Client: The target is glutaredoxin from Gammaproteobacteria: MTQELVLYQFPACPFCQRVLRQIEQLGLDIELRDTRRDPEAKQELQQGGGRTMVPCLRIAHEDGRVEWMYESEDINRYLISRYGSTG

The starting nanobody is: EVQLVESGGGLVQPGGSLRLSCTTSTSIFKIDYMGWYRQAPGKQRELVASIASDGFTYYADSMKGRFTISRDNARNTVFLEMNNLTTEDTAVYYCNANSQYYSRDDQEYWGQGTQVTVSS

Computed backbone of the complex, before any changes:
């Protein structure tokens, strides 16, 4: 479980699916929050990230800073850079 | 203010094909993604497929391989090509559009729906 990461998403969003596909390809196990099924998840996203736009990756950095990363391309680039492996 | 107009529904025999169209009143480049949903009598509305502004497509698992979503940017239109239809595909099909990037609010738009009936 990659506990520093939470993905805010919902299945009908094709940009979310692009990120979910990348997570699967990398073999990551990331907590998913469904912002259309769970009103609490939508509220967390709005309060933390400032927008209810999805996908959004919440990153808990080791220094205690919480980053809310929007845009599926940026999210996938981050995941590949940070968690990508050889072999 | 985004208006969506569906067309292409109708009566078709099992095994047949239909192509649904959804035309937007605004430039399709101002819409982050569009999709097709359907609602059969007595059932909840369910996702069929969606397509992002950059062309990435997603299909609900139950729609495997029989349906194709596509877009024609010049015509501000999204299509759903449906093949090998069965009576279980009978439903009202709704076009949906989402404009999250362009506004601070979730902006979701729905068409009025087009009936698809698969019957002998």
């Amino acid at each position: 479980m990659t506990q520093e990461l939470v993905l805010y998403q919902f299945p009908a969003c094709p940009f979310c699916q692009r990120v979910l596909r990348q997570i699967e390809q990398l073999g990551l196990d990331i907590e998913l929050r469904d912002t259309r099924r769970d009103p609490e998840a939508k509220q967390e996203l709005q309060q933390g990230g400032g927008r209810t736009m999805v996908p959004c990756l919440r990153i808990a950095h080791e220094d205690g800073r919480v980053e809310w990363m929007y845009e599926s391309e940026d999210i996938n680039r981050y995941l590949i850079s940070r968690y990508g492996s050889t072999g | 203010e985004v208006q969506l107009v569906e067309s292409g529904g109708g009566l078709v025999q099992p095994g047949g094909s239909l192509r649904l169209s959804c035309t937007t009143s605004t430039s399709i480049f101002k819409i982050d993604y569009m999709g097709w949903y359907r609602q059969a009598p007595g059932k909840q509305r369910e996702l069929v497929a969606s397509i992002a502004s950059d062309g990435f497509t997603y299909y609900a698992d139950s729609m495997k391989g029989r349906f194709t979503i596509s877009r024609d940017n010049a015509r501000n239109t999204v299509f759903l090509e449906m093949n090998n239809l069965t009576t279980e595909d009978t439903a009202v099909y709704y076009c949906n559009a989402n404009s999250q990037y362009y506004s601070r609010d979730d902006q979701e738009y729905w068409g009025q729906g087009t009936q698809v009936t698969v019957s002998s």

Consultant: Every structure here is computed, and whether binding rises or falls is a prediction that no measurement has confirmed.

Client: Numbering sequentially along each chain, what do p.Tyr33Leu and p.Gln100Asn do to the nanobody?

Consultant: The mutant comes out behind in the prediction, with no reliable placement. In the baseline, CDR1's Tyr33 rests against target Phe10, Cys13, Pro14 and Phe15, while CDR3's Gln100 touches target Met53 and hydrogen-bonds to the Val54 backbone. Either smaller replacement might fall short of its partners.

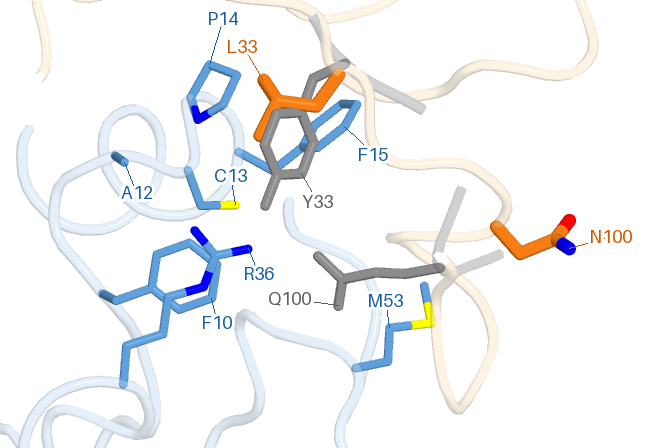
p.Tyr33Leu and p.Gln100Asn overlaid on the earlier pose near Phe10, Phe15 and Met53, with old side chains gray, new ones orange and target residues blue. Each close-up shows one of several predicted models, with close polar atoms joined by dashes; the discussion ignores those that don't recur across predictions.

Client: What about p.Tyr33Glu?

Consultant: It comes out behind in the prediction. Its pose is uncertain, but a carboxylate probably suits the target's largely nonpolar Phe10, Pro14 and Phe15 less than a ring does.

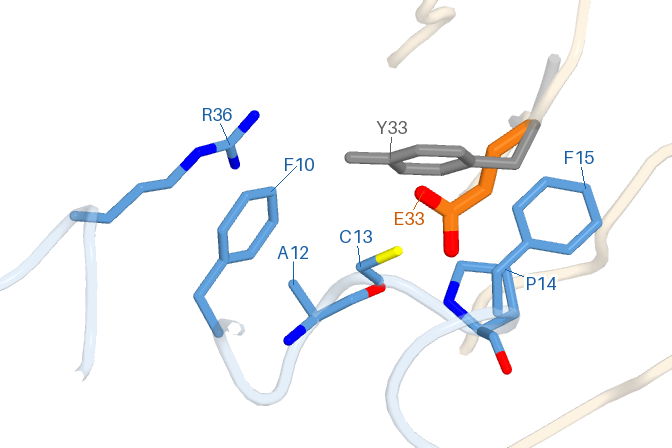
p.Tyr33Glu overlaid on the earlier pose near target Phe10, Pro14 and Phe15.

Client: And p.Asp32Leu with p.Ile51Arg?

Consultant: The prediction puts this pair behind, without a dependable pose. Binder Asp32 only grazes target Phe15, and Ile51 in CDR2 only grazes Pro14, so the contacts explain little. A charge at 51 might disturb the nanobody's own fold.

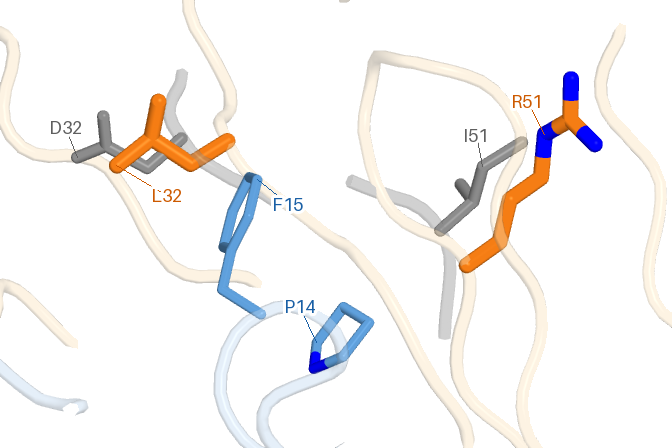
p.Asp32Leu and p.Ile51Arg beside target Pro14 and Phe15.

Client: How does p.Ile51Asp with p.Asp106Gln fare?

Consultant: It comes out behind in the prediction and cannot be placed with confidence. Neutral glutamine cannot keep the salt bridge from CDR3's Asp106 to target Lys42, and nonpolar Ile51 becomes charged. Either could be responsible.

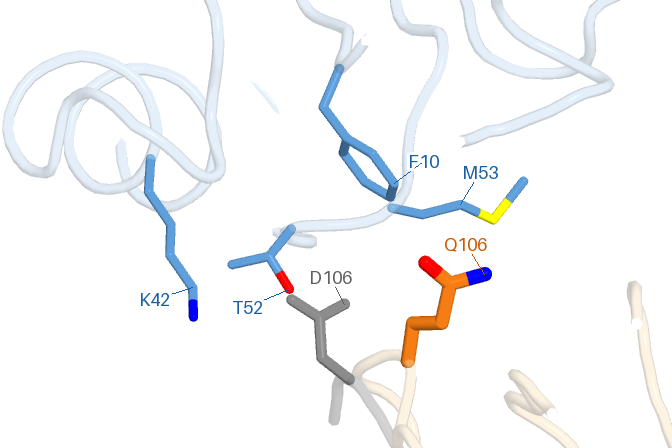
p.Asp106Gln with target Lys42, Thr52 and Met53.

Client: What happens with p.Phe56Trp and p.Thr57Ala?

Consultant: This mutant comes out ahead in the prediction and becomes the baseline. In CDR2, Phe56 lies against target Pro14, Arg18 and Arg21, whereas Trp56 meets Pro14, Gln17 and Arg18. Thr57 brushes Arg21, and Ala57 has no lasting contact. The broader ring may cover this helix better, though neither substitution is tested alone.

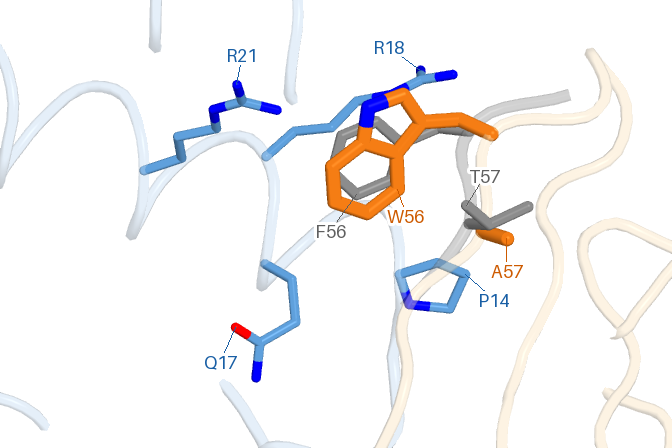
p.Phe56Trp and p.Thr57Ala beside target Pro14, Gln17, Arg18 and Arg21.

Client: What about p.Tyr33Arg with p.Asp54Arg?

Consultant: They come out far behind in the prediction, with no trustworthy pose. Asp54 in CDR2 forms a salt bridge with target Arg18, which arginine would probably repel. Arg33 also brings charge to the nonpolar patch that the tyrosine ring covers.

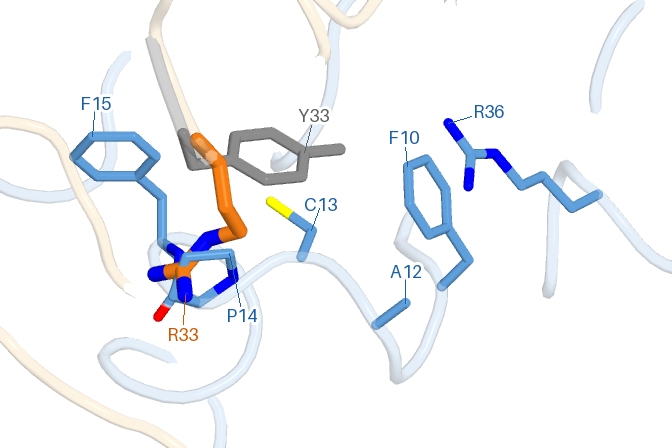
p.Tyr33Arg overlaid on the earlier pose near target Phe10, Phe15 and Arg36.

Client: And p.Tyr33Phe?

Consultant: In the prediction it comes out ahead, so it joins the baseline. Phe33 keeps the contacts with target Phe10, Cys13, Pro14 and Phe15. Only the hydroxyl is gone, which suggests that this patch prefers a plain ring to one with a polar tip.

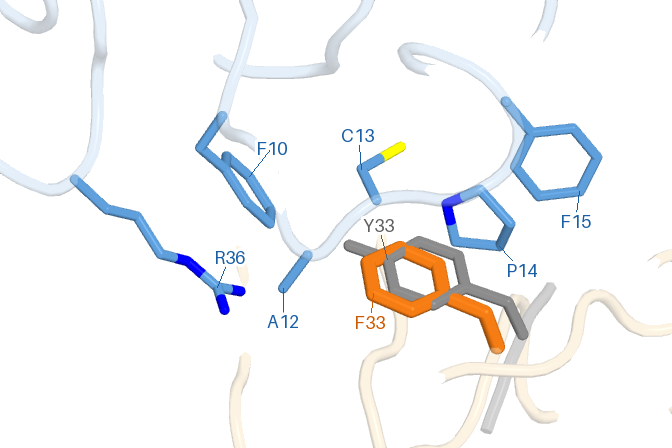
p.Tyr33Phe among target Phe10, Cys13, Pro14 and Phe15.

Client: How do p.Asp32Ile and p.Phe33Leu compare?

Consultant: The pair comes out far behind in the prediction, and its placement is unreliable. Asp32 merely skims target Phe15, but Phe33 covers the nonpolar patch. Leucine may lack the necessary flat surface, although Ile32 could share the blame.

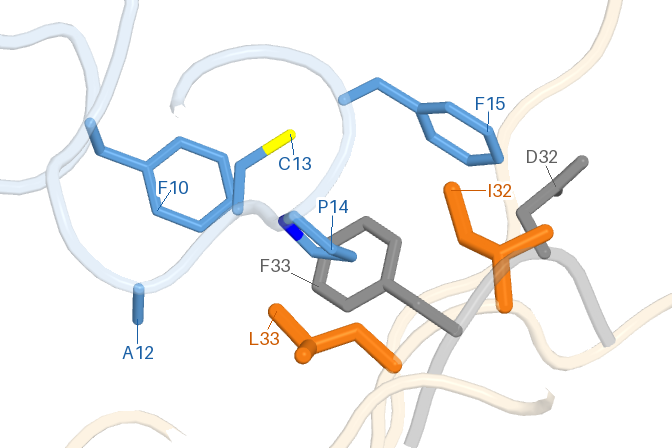
p.Phe33Leu and p.Asp32Ile near target Phe10, Pro14 and Phe15.

Client: What does p.Arg104Asp do?

Consultant: It comes out about level in the prediction, and the baseline stays. Arg104 in CDR3 has no stable target contact. Asp104 gains a hydrogen bond with target Thr52, but between backbones, so the new side chain may add little.

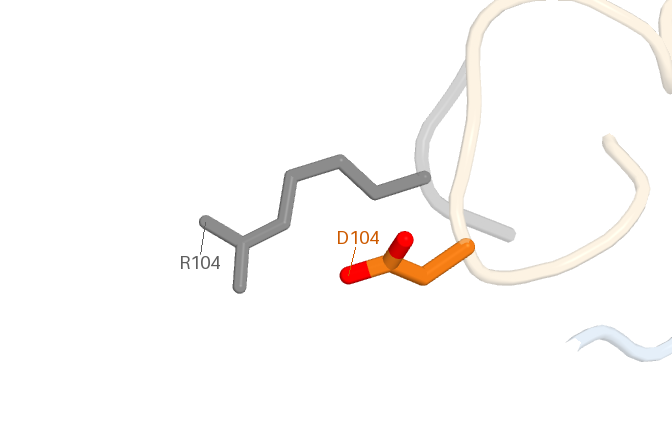
p.Arg104Asp, with no target residue close enough to draw.

Client: And p.Tyr58Gln with p.Glu108Tyr?

Consultant: The prediction leaves this mutant far behind, with no convincing pose. CDR2's Tyr58 leans on target Gln17, and CDR3's Glu108 lies against target Arg36 in a salt bridge. Losing the ring, the charge or both could explain it.

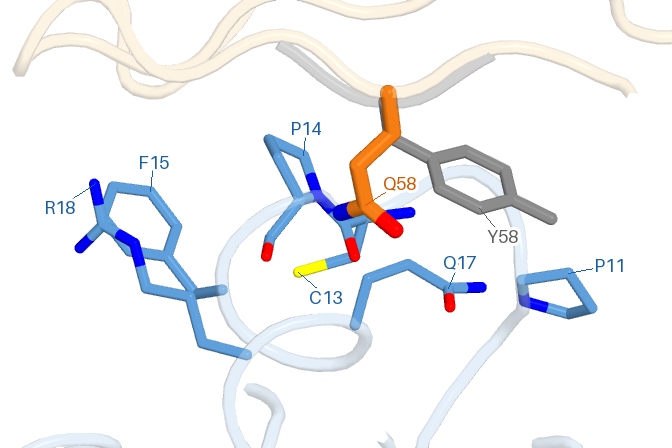
p.Tyr58Gln overlaid on the earlier pose near target Pro14 and Gln17.

Client: What about p.Ile31Phe with p.Ser53Asn?

Consultant: This pair comes out ahead in the prediction, and both are carried forward. Binder position 31 in CDR1 has no persistent target contact before or after, and position 53 in CDR2 only brushes target Phe15 either way. The contacts do not explain the gain.

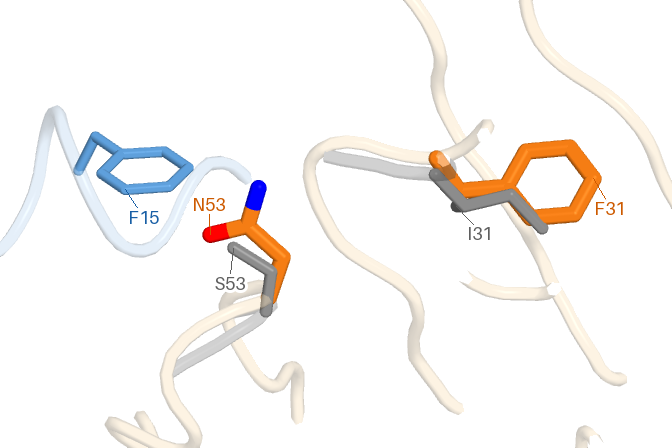
p.Ser53Asn and p.Ile31Phe with target Phe15.

Client: How does p.Phe33Tyr with p.Asn98Arg fare?

Consultant: It comes out far behind in the prediction. Tyr33 keeps the same partners but restores the less favored hydroxyl. Asn98 in CDR3 hydrogen-bonds to target Arg36, whereas Arg98 touches Phe10 and puts positive charge near Arg36. Binder Asp106, which pairs with Arg36 in this baseline, loses that salt bridge. Repulsion probably adds to the hydroxyl's cost.

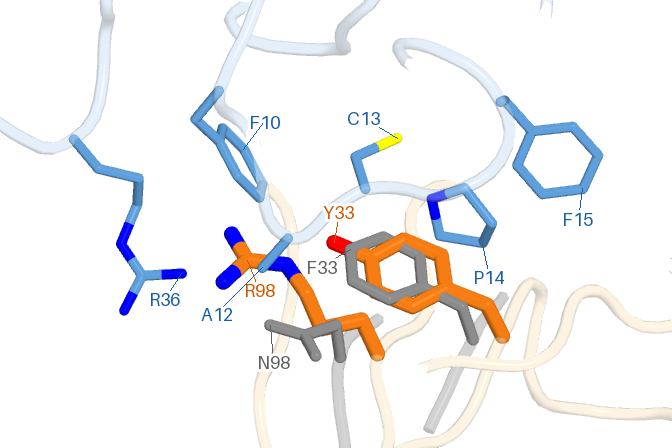
p.Phe33Tyr and p.Asn98Arg near target Phe10, Phe15 and Arg36.

Client: And p.Phe33Trp?

Consultant: Tryptophan comes out behind in the prediction. It keeps phenylalanine's partners and adds a hydrogen bond to the backbone of target Ala12, but binder Ser50 loses its contact with target Pro14. The larger ring may crowd its neighbors.

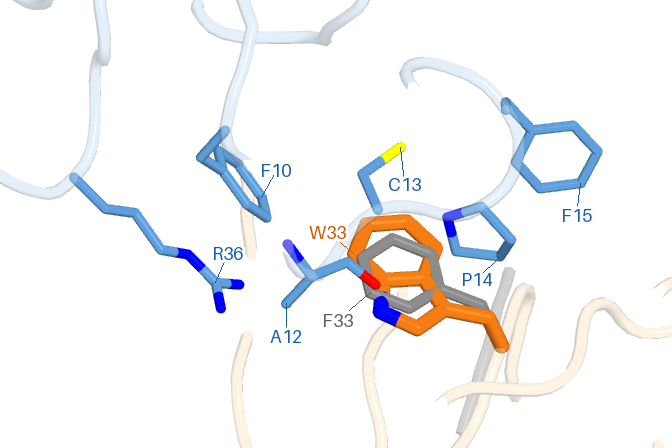
p.Phe33Trp near target Phe10, Ala12, Pro14 and Phe15.

Client: What happens with p.Asp54Glu?

Consultant: The prediction places it behind. Glu54 retains the salt bridge with target Arg18 and also touches Phe15, so no lost contact explains this. The longer, more flexible side chain may cost more to hold in place.

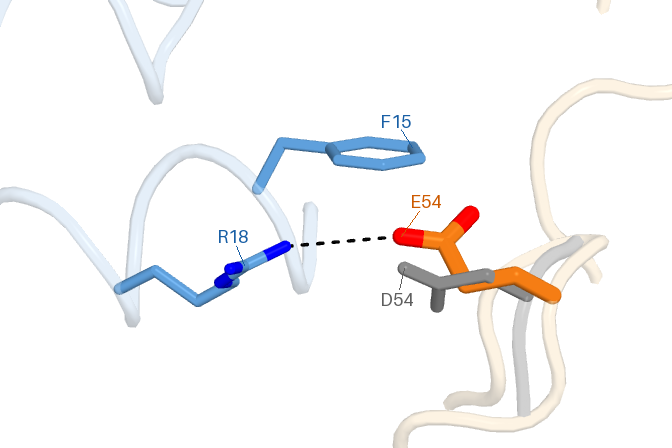
p.Asp54Glu beside target Phe15 and Arg18.

Client: And p.Asp54Trp with p.Glu108Pro?

Consultant: Together they come out far behind in the prediction. Trp54 rests against target Phe15 and Arg18, and Pro108 still touches Arg36, but the salt bridges at both positions disappear. Nonpolar contact apparently cannot replace that charge pairing, and proline may also distort CDR3.

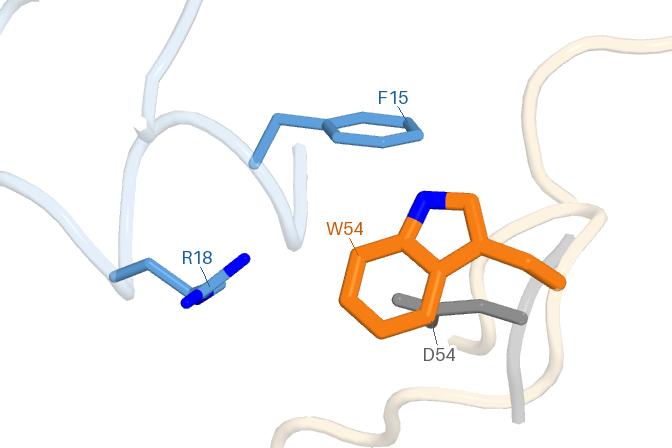
p.Asp54Trp beside target Phe15 and Arg18.

Client: What about p.Ile51Leu?

Consultant: It comes out roughly even in the prediction and is not kept. Both side chains are nonpolar, and both only graze target Pro14. Binder Asp106 gains a salt bridge with target Lys42, without a clear benefit.

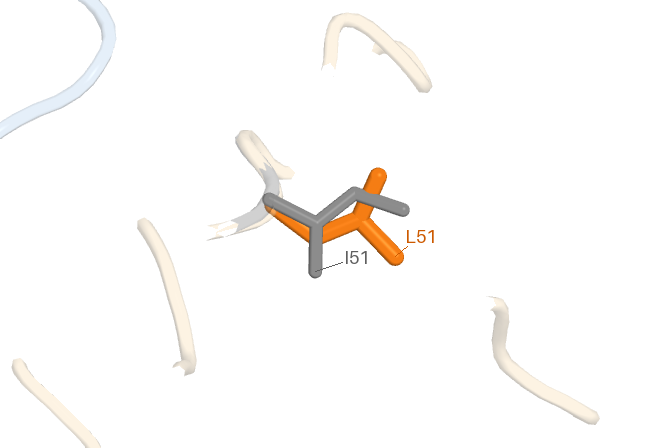
p.Ile51Leu, with no target residue near enough to show.

Client: How do p.Asp32Pro and p.Ser50Gln fare?

Consultant: This mutant comes out far behind in the prediction, with no settled pose. Ser50 in CDR2 hydrogen-bonds to the backbone of target Ala12 and sits against Pro14, where glutamine may not fit. Asp32 hardly meets target Phe15, but proline there could reshape CDR1.

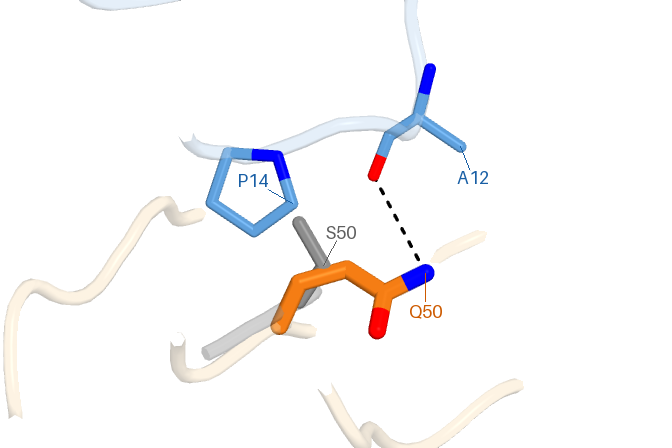
p.Ser50Gln beside target Ala12 and Pro14.

Client: Which design is best overall?

Consultant: The one carrying p.Ile31Phe, p.Tyr33Phe, p.Ser53Asn, p.Phe56Trp and p.Thr57Ala. It comes out far ahead of the start in the prediction, with a moderately confident interface.

Its sequence is: EVQLVESGGGLVQPGGSLRLSCTTSTSIFKFDFMGWYRQAPGKQRELVASIANDGWAYYADSMKGRFTISRDNARNTVFLEMNNLTTEDTAVYYCNANSQYYSRDDQEYWGQGTQVTVSS

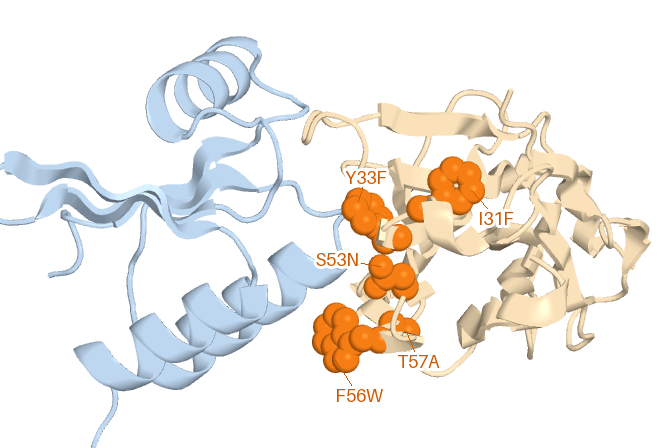
The final complex, with the target pale blue, the binder pale orange and side chains that differ from the start as orange spheres.

Client: What does this target want from a binder?

Consultant: The predictions favor a plain aromatic ring at binder position 33, against target Phe10, Cys13, Pro14 and Phe15. Phenylalanine does better there than tyrosine or tryptophan. The favored design also lays Trp56 across target Pro14, Gln17, Arg18 and Arg21, with Tyr58 against Gln17. Small Ser50 and Ala52 sit close to target Pro14, and framework Leu47 meets Ala12.

Around that center, the predictions favor acidic partners for the target's arginines: the short Asp54 for Arg18, and Asp106 and Glu108 for Arg36. Neutral, polar Asn98 and Gln100 supply hydrogen bonds to target Arg36 and the Val54 backbone.

They disfavor charge or leucine at 33, charge at 51, a larger residue at 50, positive charge facing the target's arginines, and giving up the salt bridges, though much of that evidence comes from paired substitutions. An added contact alone does not ensure stronger predicted binding.